# Shaping a minibinder against a YciI family protein

The target is a YciI family protein from Burkholderiaceae.

Target sequence: MHHVVHCLDHPNVGDRRQASQNDHRAHLQGAPGKLLVAGPLVQGEDQAVIGSFFLYEDATAEQVESFLRNDPLNKAGVWKSVEVRELVKRIDNR

Starting binder sequence: SVQERLKALIEKMAEVFVKEGNMSKDEFVEKFRPDMRKVLPGASEAEIVKEVKRIYRRAQARTNV

Co-folded model of the target and the binder:
Amino acid sequence: MHHVVHCLDHPNVGDRRQASQNDHRAHLQGAPGKLLVAGPLVQGEDQAVIGSFFLYEDATAEQVESFLRNDPLNKAGVWKSVEVRELVKRIDNR
Amino acid sequence: SVQERLKALIEKMAEVFVKEGNMSKDEFVEKFRPDMRKVLPGASEAEIVKEVKRIYRRAQARTNV
């Protein structure tokens, strides 16, 4: 079972995001199930960070949502929205 | 050439960004504005700051999780 997490940042939170990165990386070490993919979402010619993306395997929606609530990025007010959706993974060419 | 010096500076800036881990945008600008001015001597201060800020944003994208 897989869950996609799509987060969008508030405007002008780059410094807040940067200051939280070490704690965020440490937090992710305790991810429920398996964190298969993680990284920032980017936009525009400058590749500015606008959000975060995660793909979880073998974790329930509740486990993922609880883990996101305690993420240092979320606690620092970086994300204006957090969406969790179940994915049926049909193709994986990694 | 200017292109070669700019590439070398960008690489140095990326290395420092990773090593310092949590440098703010303003700290990054203050640290690298002089170096960028040397590479782009015809550019205005506003253009130099804009270019350093652009490199900061790219470094975040390449290092954040």

Nothing here is measured: every structure and every effect on binding is a computed prediction.

## The binder's third helix and tail

The first mutant of the binder, S24->T/Y56->K, is a better predicted binder and becomes the incumbent, the design on which further substitutions are made. Y56, in the third helix, only grazes target D15 and Q18, whereas K56 forms a salt bridge with D15. Loop position 24 stays marginal, and binder G21 and Q60 lose hydrogen bonds to target Q18. The new charge pair plausibly outweighs those losses.

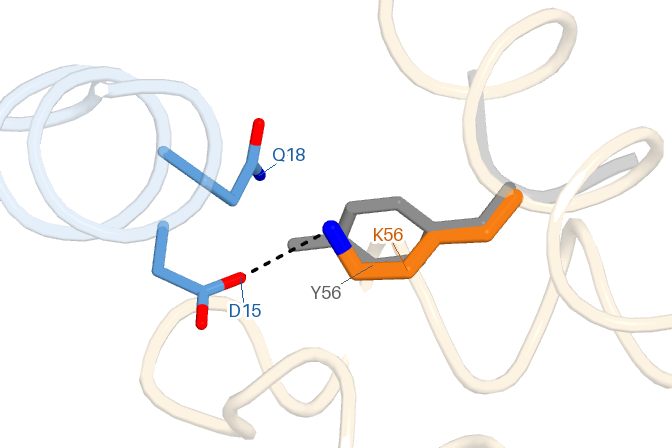
Y56->K beside target D15 and Q18, with the old side chain in gray, the new one in orange and target residues in blue. In every panel, a dashed line is a polar contact in that particular model; the description keeps to bonds found in a majority of the models.

With K56->Y/V65->Q, predicted affinity falls steeply. In the incumbent, K56 pairs with target D15, while the terminal V65 lies against target R25, L28 and A38 and hydrogen-bonds through its backbone to target H24. The mutant cannot be placed reliably. Since the starting design docks with Y56, suspicion falls on putting polar glutamine against a largely nonpolar patch.

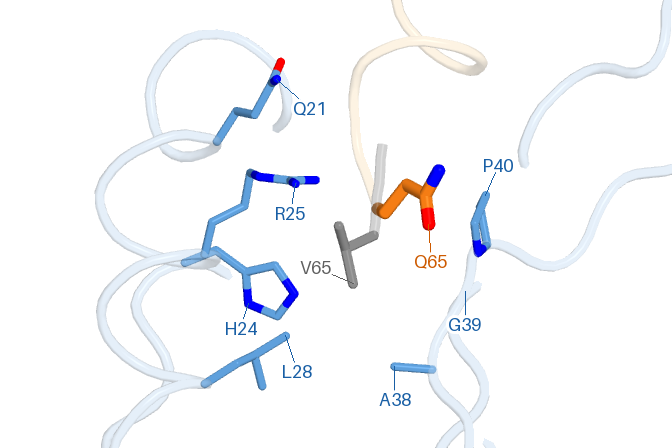
V65->Q among target H24, R25, L28 and A38.

R57->H/T63->E is predicted to stabilize the complex, and both substitutions are carried forward. H57 gives up arginine's salt bridge to target D46 but rests against D46 and A48. E63 retains threonine's backbone hydrogen bond to target R25 and adds a salt bridge to it. One charge pair thus replaces another, and the new one may help secure the end of the helix.

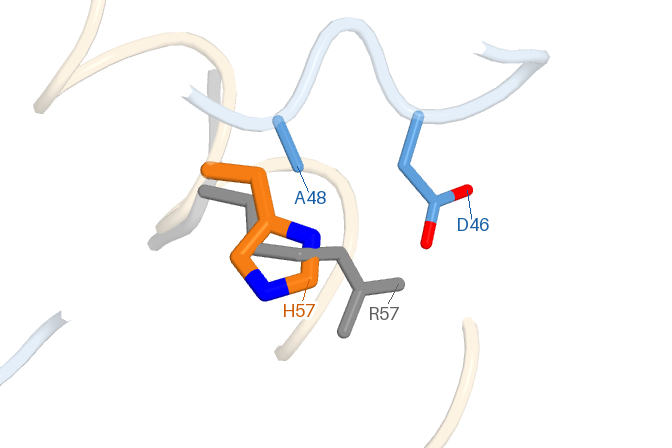
R57->H next to target D46 and A48.

Under Q60->W/N64->T, the modelled interface deteriorates badly, leaving no dependable binding geometry. The incumbent's Q60 hydrogen-bonds to the backbone of target G14, and its N64 bonds to target Q18 and Q21 while touching P40. Tryptophan may be too bulky, and threonine may lack the reach of asparagine's amide.

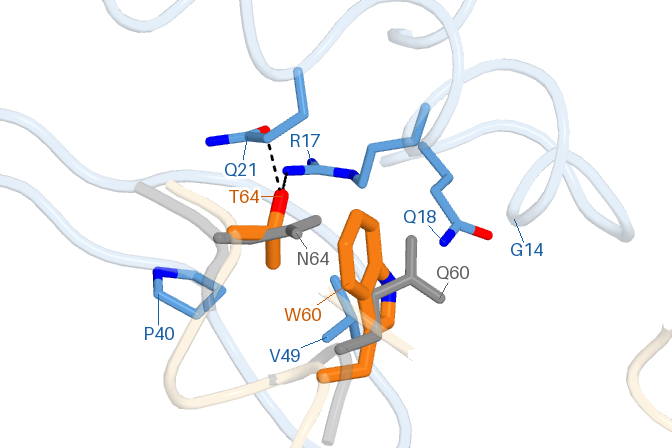
Q60->W/N64->T with target G14, Q18, Q21 and P40.

Q60->Y/V65->I is a far poorer predicted binder, with no convincing docked arrangement. Tyrosine removes the amide that bonds to target G14, and isoleucine enlarges the side chain lying against target L28 and A38. Even a conservative change could crowd a snug site, although the aromatic ring at 60 might equally be responsible.

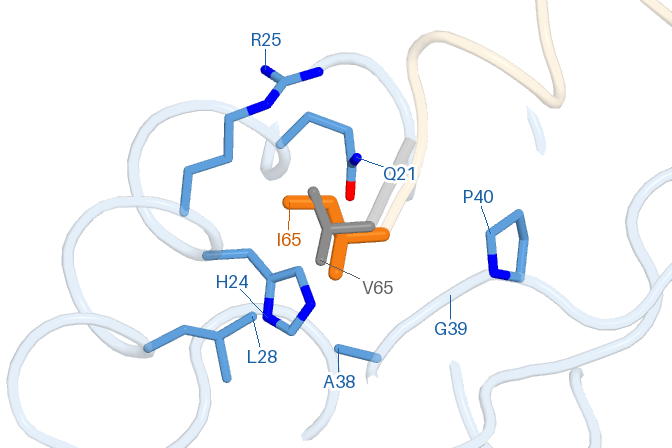
V65->I near target H24, L28 and A38.

H57->R/E63->N is predicted to be harmless but brings no clear gain, so the incumbent stays. R57 recovers the salt bridge to target D46. N63 loses the bridge to target R25, keeps the backbone bond and adds a hydrogen bond to target Q18. Binder R58 and V65 also gain packing. The gains and the loss appear to cancel.

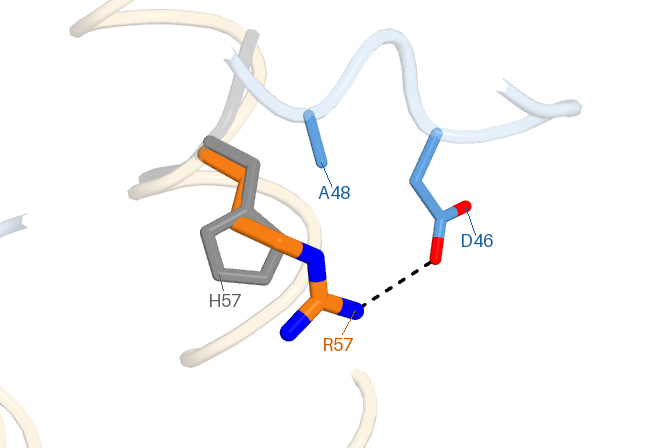
H57->R beside target D46 and A48.

A61->S/V65->S is predicted to destabilize the complex severely, and its placement becomes uncertain. Binder A61 sits at the fringe of target P40, V42, Q47 and V49, a mostly nonpolar group, and V65 covers target L28 and A38. Serine probably suits these surroundings poorly, since a hydroxyl is costly to bury without a partner.

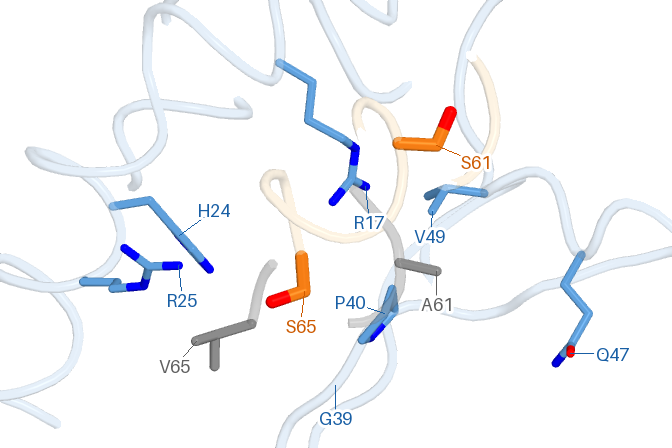
A61->S/V65->S with target H24, P40, Q47 and V49.

## Along the target's acidic loop and helical face

Predicted affinity falls with G21->N/R58->Y. The binder's G21 only brushes target Q18, and R58 skirts target E45, D46 and Q47. In the mutant, N21 leans on target Q18 and makes a backbone-to-backbone hydrogen bond with A19, while Y58 meets target Q47. These added contacts do not explain the decline; losing glycine's flexibility or a positive charge near the acidic loop might.

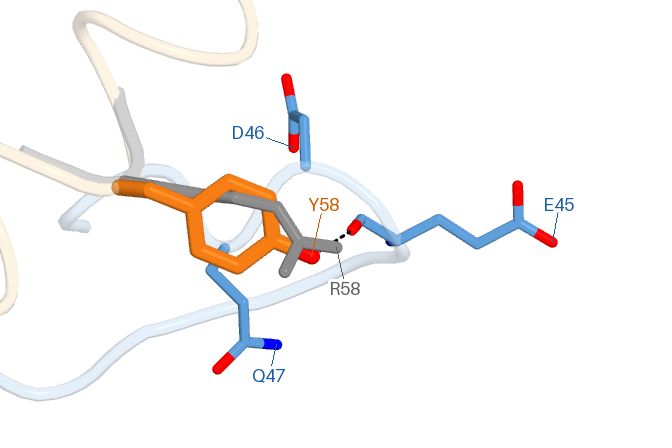
R58->Y alongside target E45, D46 and Q47.

K50->R/N64->M/V65->A is predicted to be very harmful and yields no trustworthy complex. Binder K50 hardly reaches target E45, and arginine preserves its charge, so the tail is the likelier source of trouble. Methionine cannot reproduce N64's hydrogen bonds to target Q18 and Q21, and alanine offers less surface than valine to target L28 and A38.

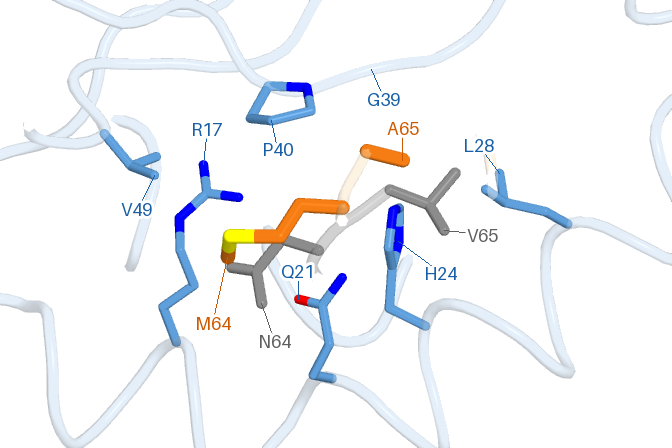
N64->M/V65->A among target Q21, H24, L28 and P40.

R58->E/A61->H gives a much poorer predicted binder, whose position on the target is unresolved. Neither original residue makes more than glancing contact. However, glutamate would bring negative charge toward target E45 and D46, and histidine would need room near target P40, V42 and V49. Repulsion or crowding could therefore matter even where contacts are sparse.

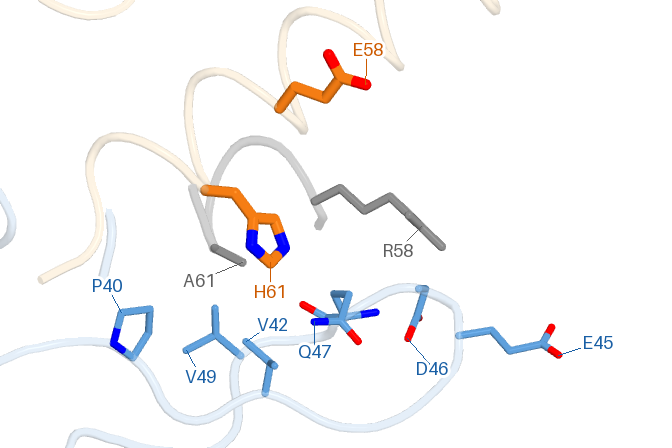
R58->E/A61->H near target P40, V42, E45, D46 and V49.

With H57->R/E63->G, the modelled interface deteriorates sharply and no reliable docking remains. The incumbent's H57 lies against target D46 and A48, and its E63 holds target R25. R57 is tolerated alongside N63, so glycine is the telling difference. Because N63 also lacks the salt bridge, a better explanation than lost charge is that glycine loosens the helix end that positions the tail.

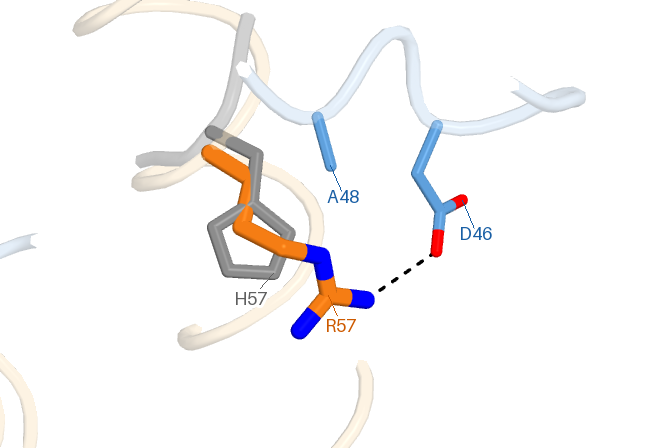
H57->R shown with target D46 and A48.

K25->F/R54->K/H57->R is predicted to destabilize the complex. F25, in the binder's second helix, keeps the backbone bond to target D15 and adds packing against G14 and D15. K54 touches target D46 as arginine does, and R57 bridges to it. Elsewhere, binder G21 and V65 gain contacts, but E63 loses its salt bridge to target R25. That loss may contribute, though the contacts give no clear cause.

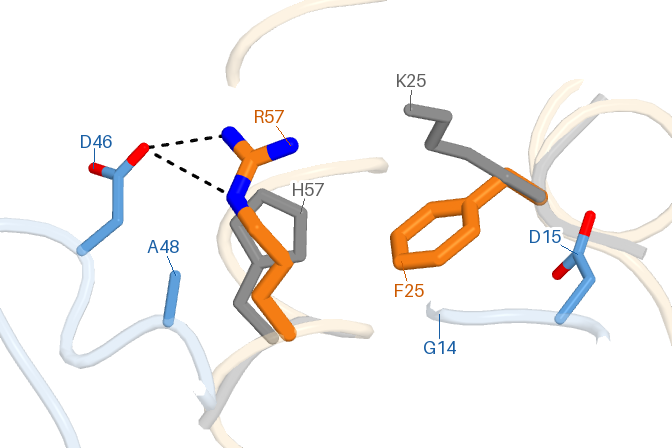
K25->F/H57->R with target G14, D15, D46 and A48.

For K25->L/R54->K, predicted affinity rises, and this mutant becomes the incumbent. L25 preserves the backbone bond to target D15. K54 stays against target D46 and now forms a salt bridge with E45, while binder Q60 settles against target Q18. The bridge is an attractive explanation, but the same lysine lacks it in the preceding mutant, so its value seems to depend on context.

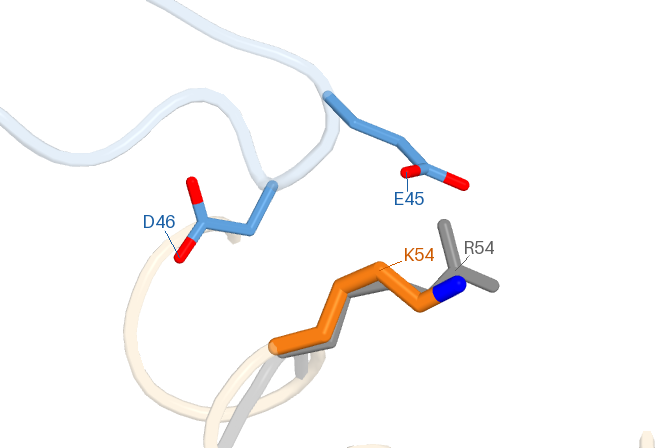
R54->K beside target E45 and D46.

The modelled interface improves with P34->G/K50->W/I55->V, and all three substitutions are kept. K50 has no persistent contact in the incumbent, whereas W50 lies against target E45 and D46; binder K54 also gains packing on E45. The broad indole ring probably extends the interface along this loop. Positions 34 and 55 make no lasting target contact before or after, though they could act through the binder's fold.

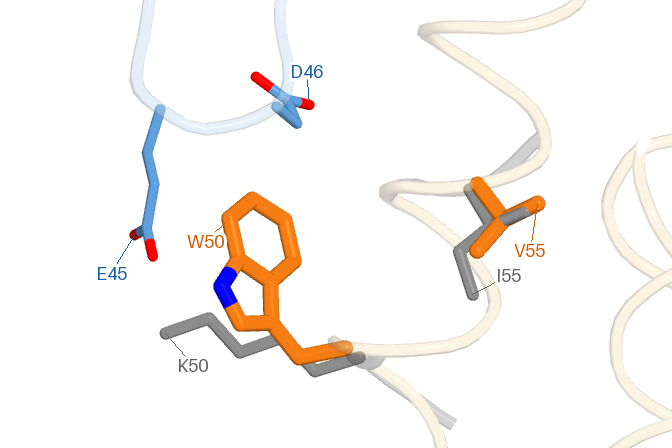
K50->W/I55->V shown with target E45 and D46.

T24->S/L25->I/K54->E is predicted to be highly harmful, leaving the binding mode undefined. In the incumbent, T24 rests on target D15, the L25 backbone bonds to that residue, and K54 pairs with target E45. Reversing the charge at 54 would set a carboxylate against target E45 and D46. Repulsion is a likely cause, although the other substitutions may add to it.

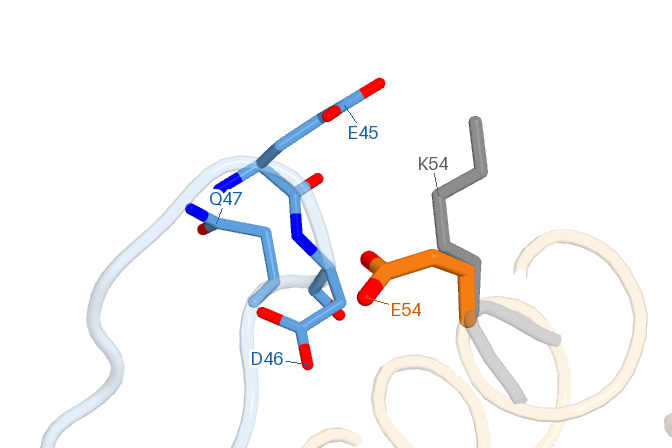
K54->E near target E45, D46 and Q47, with the mutant overlaid on the incumbent's pose.

## Around the target's helical face

N64->D/V65->N is a far poorer predicted binder. D64 keeps asparagine's contacts with target Q21 and P40 but exchanges the hydrogen bond to Q18 for a salt bridge with R17. N65 bonds to target Q21, H24 and R25 yet abandons valine's packing against L28 and A38. Target Q18 gains hydrogen bonds from binder M23 and K56 and loses contact with Q60. Extra polar contacts apparently cannot replace the original tail's fit.

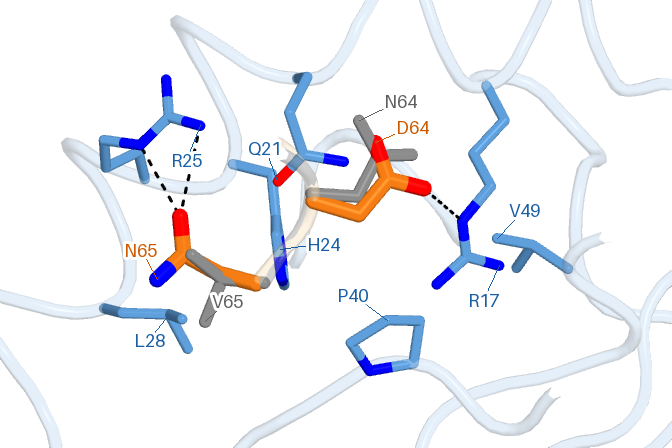
N64->D/V65->N among target R17, Q21, H24, R25 and L28.

Predicted affinity falls a long way with K56->T/H57->Y/V65->L, and no credible complex emerges. Threonine cannot maintain K56's salt bridge to target D15. Tyrosine replaces a histidine that now hydrogen-bonds to target D46, and leucine reshapes the contact with target L28 and A38. Any of these disturbances could account for the loss.

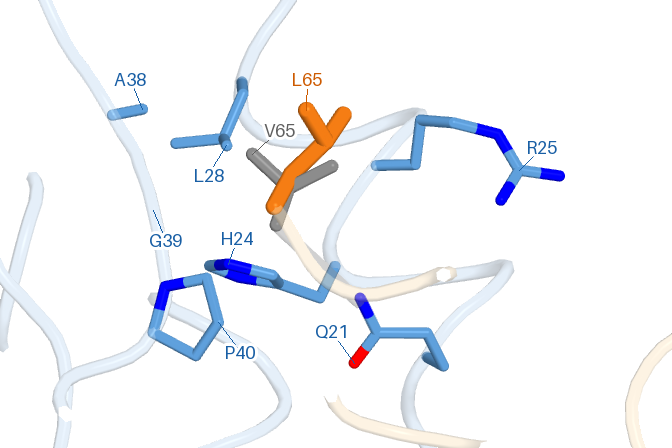
V65->L beside target H24, L28 and A38.

L25->F/N64->Q is predicted to destabilize the complex greatly. F25 retains the backbone bond to target D15. Q64 still bonds to target Q18 and now reaches R17, but it loses the hydrogen bond to Q21 and the packing against P40; binder Q60 also stops packing against target Q18. The extra methylene plausibly shifts the amide out of register, though phenylalanine may share the blame.

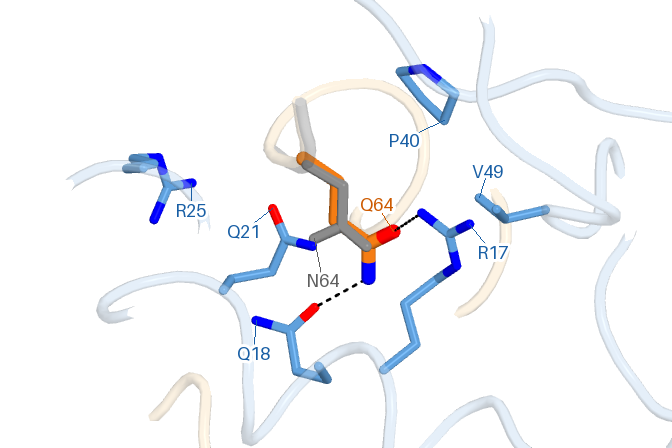
N64->Q with target R17, Q18, Q21 and P40.

## The interface as a whole

The best design overall is the incumbent established by P34->G/K50->W/I55->V. It carries S24->T/K25->L/P34->G/K50->W/R54->K/I55->V/Y56->K/R57->H/T63->E and is a far better predicted binder than the start, with a confidently modelled interface.

Final binder sequence: SVQERLKALIEKMAEVFVKEGNMTLDEFVEKFRGDMRKVLPGASEAEIVWEVKKVKHRAQARENV

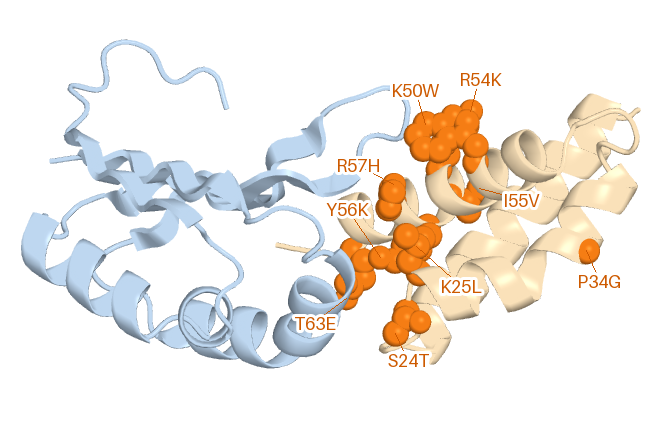
The whole final complex, with the target in pale blue, the binder in pale orange and side chains that differ from the start as orange spheres.

The predictions favor a binder that engages this target mainly through its third helix and tail. At the tail, they favor asparagine at 64, whose short amide bonds to target Q18 and Q21, and valine at 65, a compact nonpolar partner for target L28 and A38. Every mutant altering either fares much worse, although none changes just one residue.

Along the helix, they favor complementary charges: lysine at 56 for target D15, lysine at 54 for target E45, and glutamate at 63 for target R25. Histidine at 57 suits target D46, though R57 together with N63 does about as well. The preferred design also places a large aromatic side chain at 50 and arginine at 58 against the acidic loop, glutamine at 60 against target G14 and Q18, and a small alanine at 61. Outside this helix, binder T24 and the L25 backbone meet target D15, and binder F17 rests on target Q18.

With the caution that these substitutions come in groups, the predictions argue against acidic residues at 54 or 58, aromatic rings at 25, 60 or 61, glycine at 63, and changes to the size or polarity of the two tail residues.